Client: The target is the integrase DNA-binding domain-containing protein from Acinetobacter.

Target sequence: MLSDAQVRKIKPLDKKKRYADEKGLYLEVTPSGGRFWRLKYRFNGRESTLTIGSYPEISLAQARRARDEARIQLYSNIDPNAVKNQRLQQIEPYRVCRRLFYLS

Starting minibinder: MLKELKKELKKHINPGYKKKRSEKLIKIIQEIFDSESPDDMVMHGVYLLIKILKHSKEEVFYAIYYVLKNEKKINERVLKLLKYVMKKVLNQ

Structure prediction before any mutation:
Amino acid sequence: MLSDAQVRKIKPLDKKKRYADEKGLYLEVTPSGGRFWRLKYRFNGRESTLTIGSYPEISLAQARRARDEARIQLYSNIDPNAVKNQRLQQIEPYRVCRRLFYLS
Amino acid sequence: MLKELKKELKKHINPGYKKKRSEKLIKIIQEIFDSESPDDMVMHGVYLLIKILKHSKEEVFYAIYYVLKNEKKINERVLKLLKYVMKKVLNQ
Repeated sequence: MLSDAQVRKIKPLDKKKRYADEKGLYLEVTPSGGRFWRLKYRFNGRESTLTIGSYPEISLAQARRARDEARIQLYSNIDPNAVKNQRLQQIEPYRVCRRLFYLS
Repeated sequence: MLKELKKELKKHINPGYKKKRSEKLIKIIQEIFDSESPDDMVMHGVYLLIKILKHSKEEVFYAIYYVLKNEKKINERVLKLLKYVMKKVLNQ
């Protein structure tokens, strides 16, 4: 649904807005100008969201590949967020925020 | 406790400081307050921690001061993040 040209032209608004691609992938643009690739999915009967990364550091093509990888994980009964947490635990900003917002 | 925190923050803000210089940081912090889930809080929190690296001490402290002054209800977890940011900026 999205094109590279559309993604490049999106400007932040006064409120958060989501721009859908396909298969649960979307770009979320926040008022502060944050542009985040996210995947909405279900796992073990629960609805969850995977944050893939920020645009432009993560391109549309890269976001789609990350979505497809996550969907393969889901098919294999692996929670994509668990995999992400394992990979990112060594990165201080991620570790700090996880501790503050999940464990406290 | 909030009064003391606000007083400490204000010490680092020059008279005549312009809100516009911190407006992006203010919006990021407000997005954390408006987050719908822990995943959203983590996402916006990480964004804040990265963005403060590109701002001056005064810009960061003003943003925190402004939000604490104007928010009616402070989530304790968000307050802990803001205190962490203050400590990090002071220790550089």

Consultant: Every structure and outcome here is a computed prediction, not a laboratory measurement.

Client: Is the D40->Y variant predicted to lose affinity for the target?

Consultant: Yes, predicted affinity drops. D40, in the binder's third helix, forms a salt bridge with target R38. With tyrosine there, no reliable bound arrangement emerges. Losing the negative charge opposite that arginine is the likely cause, and the starting design remains the current lead.

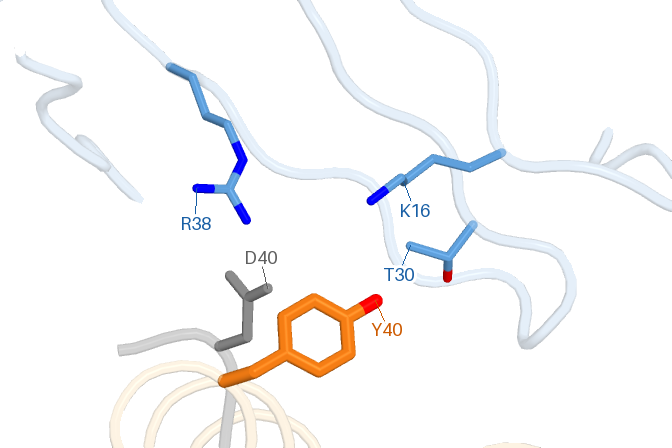
D40->Y near target K16, T30 and R38, with the old side chain in gray, the new one in orange and target residues in blue. Each close-up shows one of several predicted models, with close polar atoms joined by dashes; the text follows the consensus of the predictions, so the two can differ.

Client: How does R77->K alter the modelled interaction?

Consultant: It diminishes it, so arginine stays. From the binder's fifth helix, R77 lies against target F101 and hydrogen-bonds to the backbone of F101 and S104. The variant cannot be placed with confidence. Lysine keeps the positive charge, which suggests that what matters is arginine's flat end group, with its several hydrogen-bond donors.

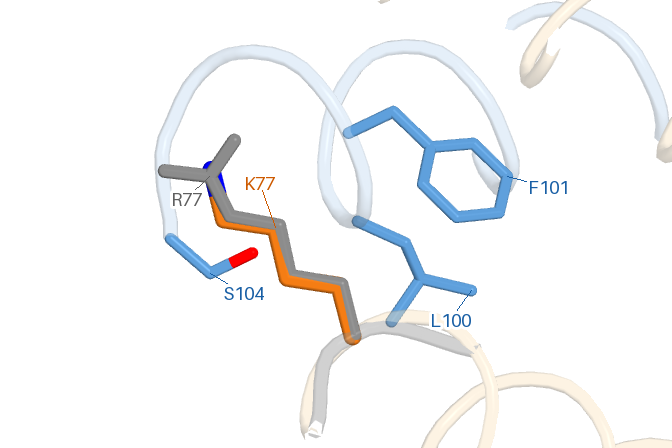
R77->K laid onto the earlier design's pose, with target L100, F101 and S104.

Client: Is the I28->Y variant predicted to improve on the current lead?

Consultant: No, it is a step backward and is dropped. I28, in the binder's second helix, only grazes target S32, and the variant's position on the target is uncertain. So faint a contact does not explain the loss.

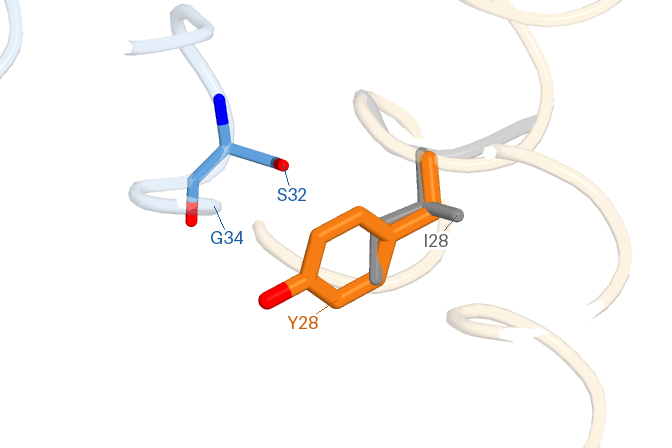
I28->Y superimposed on the earlier design's pose, with target S32 and G34.

Client: Is the D39->G/V78->I variant expected to bind worse?

Consultant: Yes, far worse, and neither mutation is kept. Binder D39 hydrogen-bonds to target Y102 through both its side chain and its backbone, while binder V78, in the fifth helix, just brushes target F101. The variant has no dependable binding mode. Glycine removes a bonding side chain and may loosen the start of the third helix, but its effect cannot be separated from that of the isoleucine.

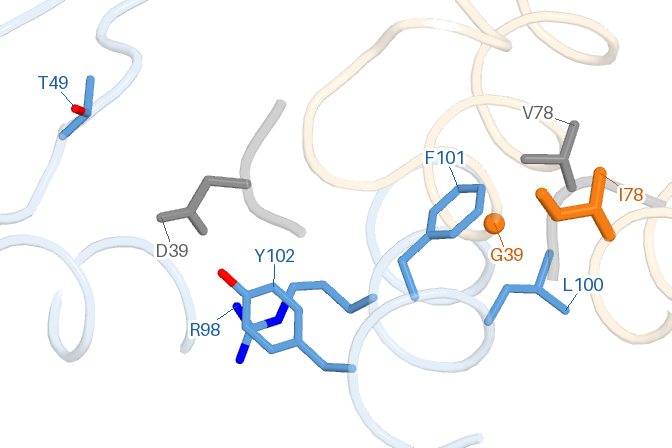
D39->G/V78->I laid onto the earlier design's pose, with target residues including F101 and Y102.

Client: Does M43->Y favor or disfavor predicted binding?

Consultant: It disfavors it, so methionine stays. M43, in the binder's third helix, nestles against F36, R38 and T51 on the target's strands. Tyrosine leaves the complex poorly defined. A flexible, unbranched methionine can probably follow this surface in a way that a rigid ring cannot.

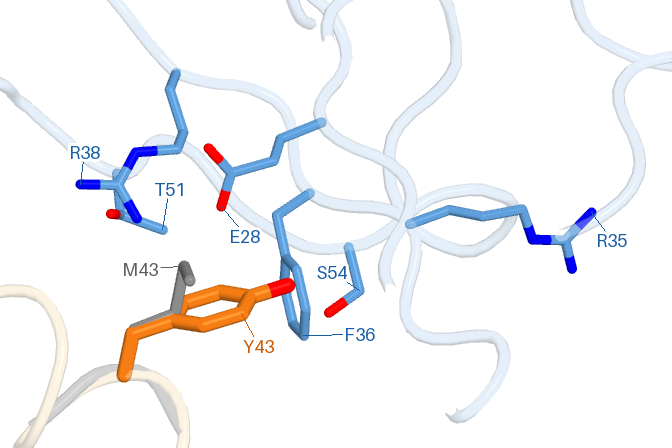
M43->Y overlaid on the earlier design's pose, with target residues including F36, R38 and T51.

Client: Does the V46->E variant lose predicted affinity?

Consultant: No, it is predicted to gain a great deal, and it becomes the current lead. V46, in the binder's third helix, rests on P93 and C97 of a target helix. Glutamate lies along target Y94 and C97 and forms a salt bridge with target R98. It plausibly suits the site because its carbon stem can pack while its charged tip reaches a basic neighbor.

Contacts shift elsewhere too. Binder D39 gains hydrogen bonds to target R38 and the backbone of T49, while its own backbone lets go of Y102. Binder E31 trades a hydrogen bond to target T30 for packing against S32, and binder V42 leaves target Y94.

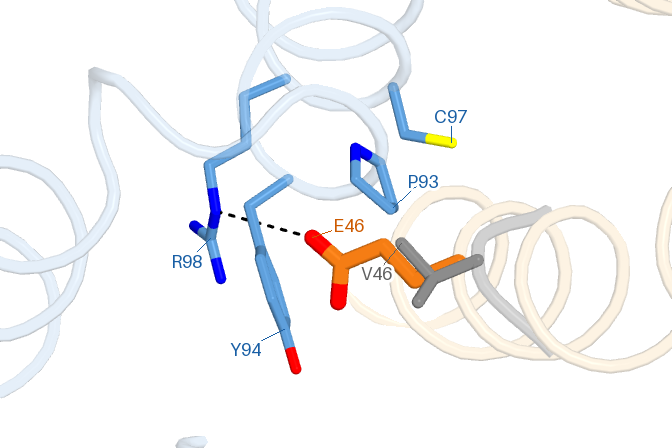
V46->E with target P93, Y94, C97 and R98.

Client: What does E46->S do to the modelled interaction?

Consultant: It greatly diminishes it, and the current lead keeps E46. No trustworthy placement is found for the variant. Serine is short and uncharged, so it would presumably supply neither glutamate's packing against target Y94 and C97 nor its attraction to R98. Polarity alone does not seem to be enough.

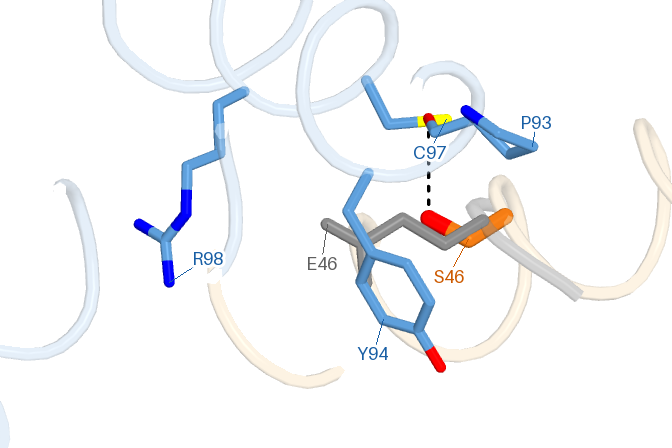
E46->S with target P93, Y94, C97 and R98.

Client: Do the predictions make M43->I an improvement on the current lead?

Consultant: No, a large step backward, and it is set aside. Methionine's fit against target F36, R38 and T51 gives way to an uncertain complex. Isoleucine is hydrophobic and similar in size, but shorter and branched near the backbone. Together with the tyrosine variant, this points to a need for reach and flexibility.

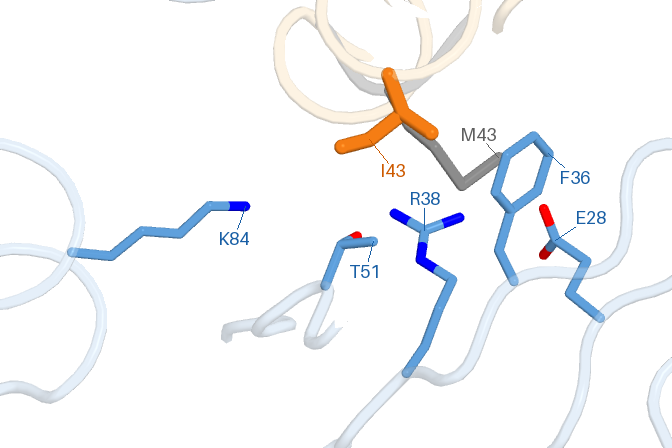
M43->I with target residues including F36, R38 and T51.

Client: Should we expect the K88->L variant to bind worse?

Consultant: Yes, the prediction is worse, so lysine stays. K88, in the binder's fifth helix, makes a salt bridge with target E92, whereas leucine finds no lasting partner. Binder V42 regains target Y94, but it loses R98, as does the salt bridge from binder E46, and binder V78 comes off target F101. The charge pair may help hold this side of the interface in position.

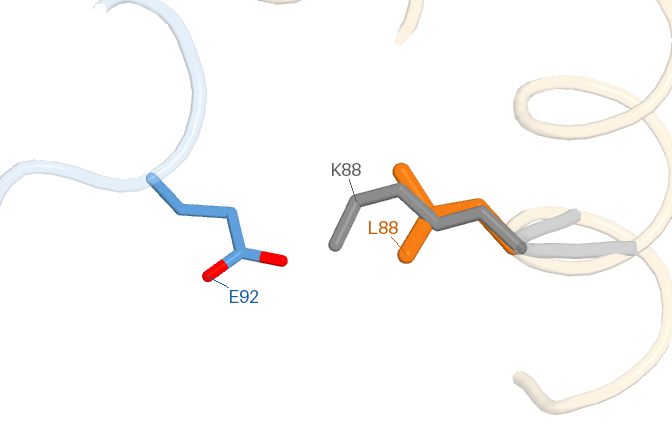
K88->L with target E92.

Client: Is V42->Y/Y84->E predicted to favor binding or disfavor it?

Consultant: To disfavor it strongly, and both mutations are discarded. V42, in the binder's third helix, sits among target C97, R98, F101 and Y102. Y84, in its fifth helix, hydrogen-bonds to target E92 and lies against E92 and V96. The variant settles into no convincing arrangement. Tyrosine could crowd the first site and glutamate could repel E92 at the second, but either might account for the result.

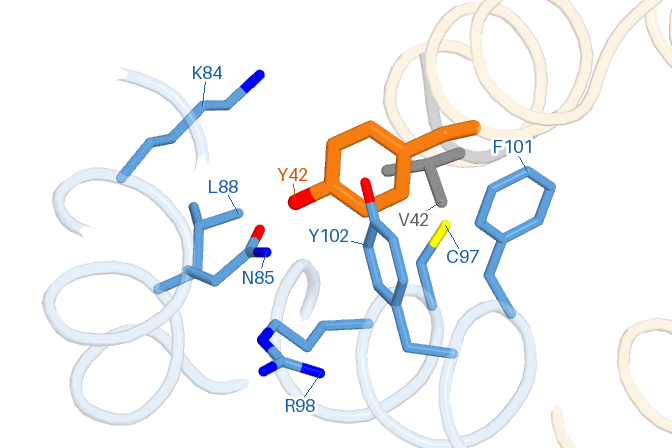
V42->Y with target residues including C97, R98, F101 and Y102.

Client: Does the E46->K variant lose computed affinity?

Consultant: Yes, a great deal, so glutamate is retained. Lysine touches target P93 and Y94, but lacks glutamate's contact with C97 and its salt bridge to R98. Binder V42 shifts from target R98 to Y94, and binder D39 loses its backbone hydrogen bond to target R38 and its packing against T49. A positive charge near R98 is probably unfavorable, and a long side chain does not make up for it.

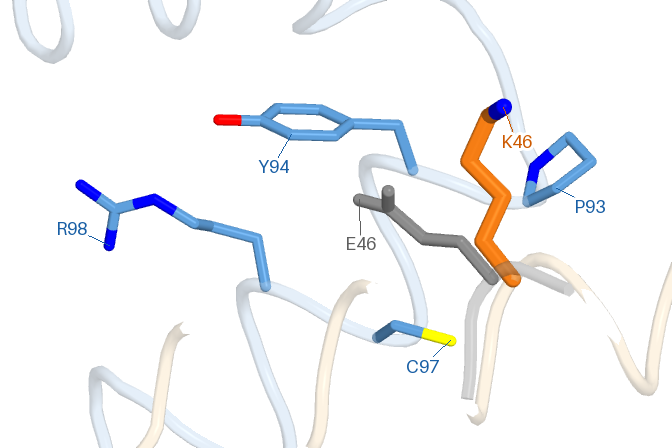
E46->K with target P93, Y94, C97 and R98.

Client: How does V42->A change the predicted interaction?

Consultant: It enhances it, and this variant, which also carries E46, becomes the current lead. Valine contacts target C97, R98, F101 and Y102, while alanine keeps only Y102. Binder L49 also loses target C97, binder V78 loses target F101, and the salt bridge from binder E46 to target R98 disappears.

These losses do not explain the gain, though a smaller side chain may relieve crowding. They also suggest that glutamate's value at binder position 46 goes beyond that salt bridge.

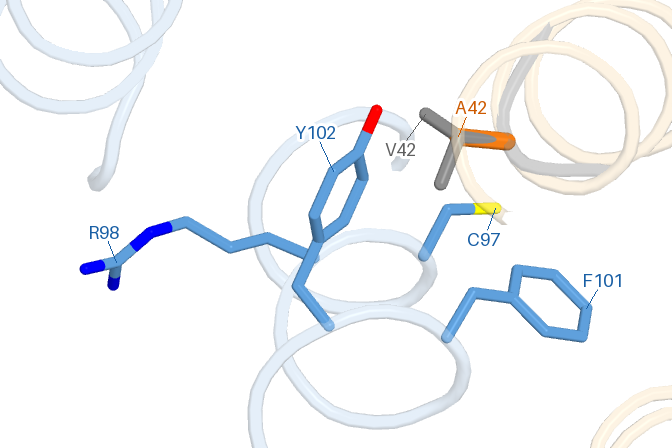
V42->A with target C97, R98, F101 and Y102.

Client: Is the A42->P variant a predicted improvement on the current lead?

Consultant: No, it is a long step backward, and alanine stays. Proline touches target F101 instead of Y102, and binder P38 loses Y102 as well. Proline lacks the amide hydrogen used in helical bonding and constrains the backbone, so it may distort this part of the binder's third helix.

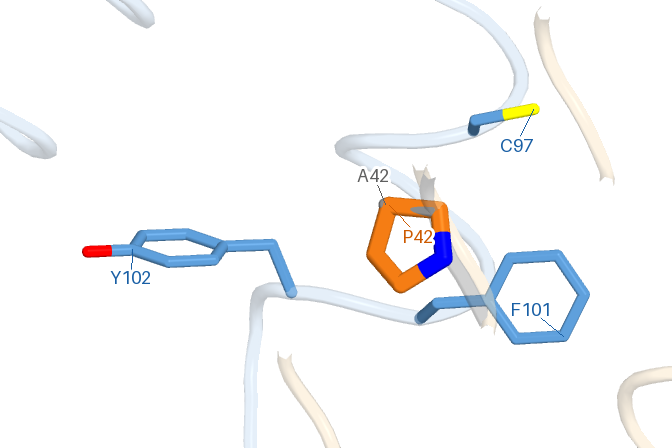
A42->P with target C97, F101 and Y102.

Client: Is the D40->Q/R77->E variant expected to bind worse?

Consultant: Yes, much worse, leaving the current lead unchanged. Binder D40's salt bridge with target R38 gives way to glancing contacts between glutamine and target K16, E28 and R38. At binder position 77, glutamate rests on target L100, without arginine's packing and backbone hydrogen bond at F101. Binder D39 also moves a hydrogen bond from target T49 to T51, and binder A42 loses target Y102. Both mutations could contribute, but their shares are unknown.

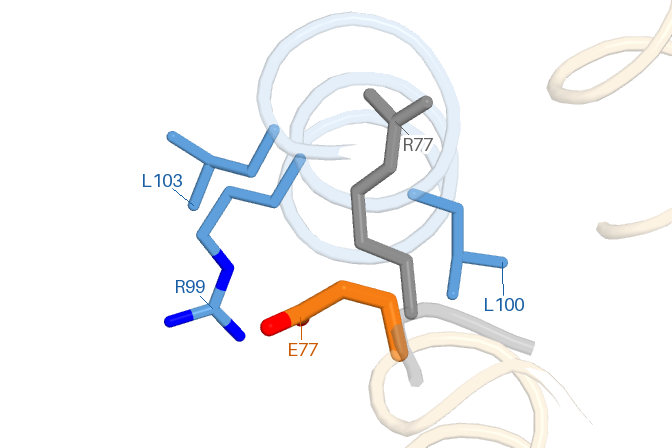
R77->E with the old binder laid onto the new pose, showing target R99, L100 and L103.

Client: Does E36->K/I50->W favor or disfavor modelled binding?

Consultant: It favors it, and both mutations join the current lead. I50, in the binder's third helix, hardly reaches target P93, whereas tryptophan lies against both I91 and P93. Binder position 36 is in a loop and has no persistent target contact as either glutamate or lysine. Covering more hydrophobic surface with the broad ring is a plausible explanation, but neither mutation appears alone, and the charge reversal could matter too.

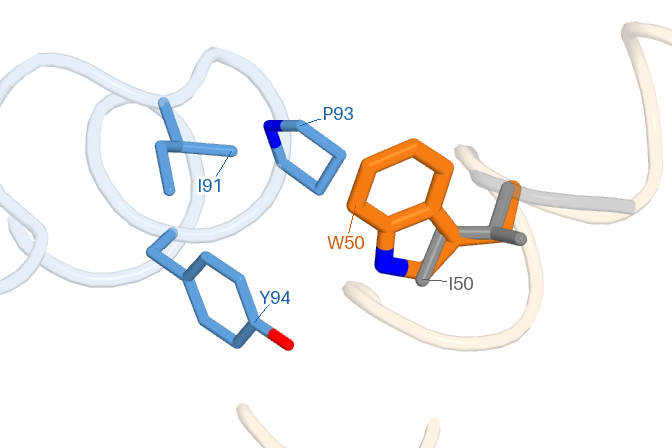
I50->W with target I91, P93 and Y94.

Client: Is the Y84->K variant predicted to lose affinity?

Consultant: Yes, predicted affinity falls, so tyrosine stays. Binder Y84 hydrogen-bonds to target E92 and packs against E92 and V96. Lysine merely skims V96, and binder E46 loses a contact with target P93. Although lysine could in principle pair with E92, no such bridge appears, so the site seems to prefer a ring with a hydroxyl group.

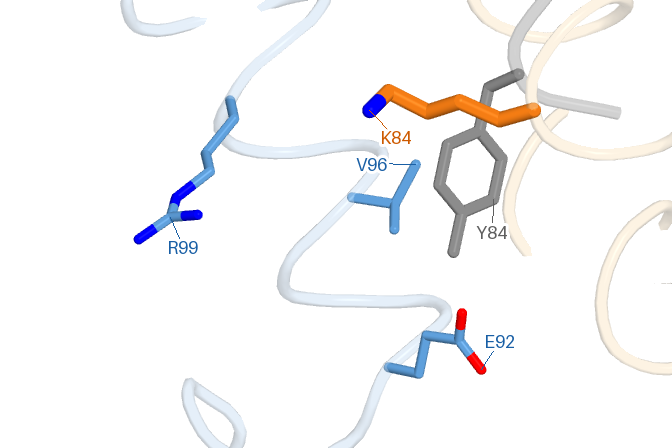
Y84->K with target E92, V96 and R99.

Client: Which design comes out best overall?

Consultant: The one carrying E36->K/V42->A/V46->E/I50->W. It is predicted to bind far better than the starting design, and its interface is modelled with confidence.

Final sequence: MLKELKKELKKHINPGYKKKRSEKLIKIIQEIFDSKSPDDMAMHGEYLLWKILKHSKEEVFYAIYYVLKNEKKINERVLKLLKYVMKKVLNQ

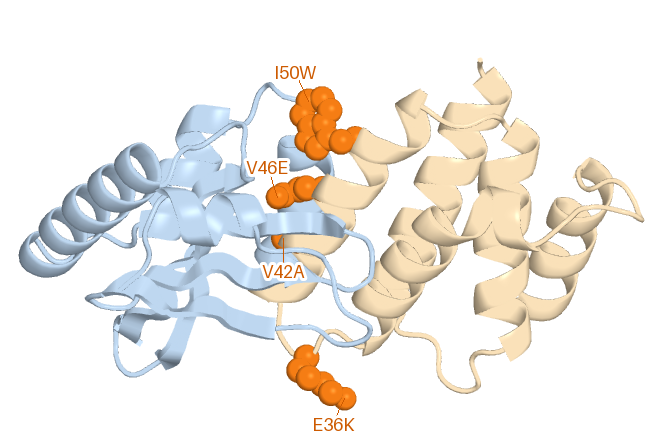
The whole final complex, with the target in pale blue, the binder in pale orange and the side chains that differ from the start as orange spheres.

Client: What does this target want from a binder?

Consultant: The predictions favor a binder that spans the target's strands and its helix from E92 to Y102. On the strand side, they favor a flexible methionine at binder position 43 and an aspartate at 40 facing target R38. Binder D39 links the two regions through hydrogen bonds, though its contribution is never isolated.

Along the target helix, they favor a small alanine at binder position 42 and glutamate at 46, near target Y94, C97 and R98. Tryptophan at 50, over target I91 and P93, is favored in combination with lysine at binder position 36. The binder's fifth helix does best with arginine at 77 against target F101, and with tyrosine at 84 and lysine at 88 engaging target E92.

In the binder, the predictions argue against tyrosine at 28 or 40, proline at 42, tyrosine or isoleucine at 43, serine or lysine at 46, and leucine at 88. They also disfavor lysine at 77 or 84, where a seemingly suitable charge does not appear to replace the shape and hydrogen bonding of the original side chain.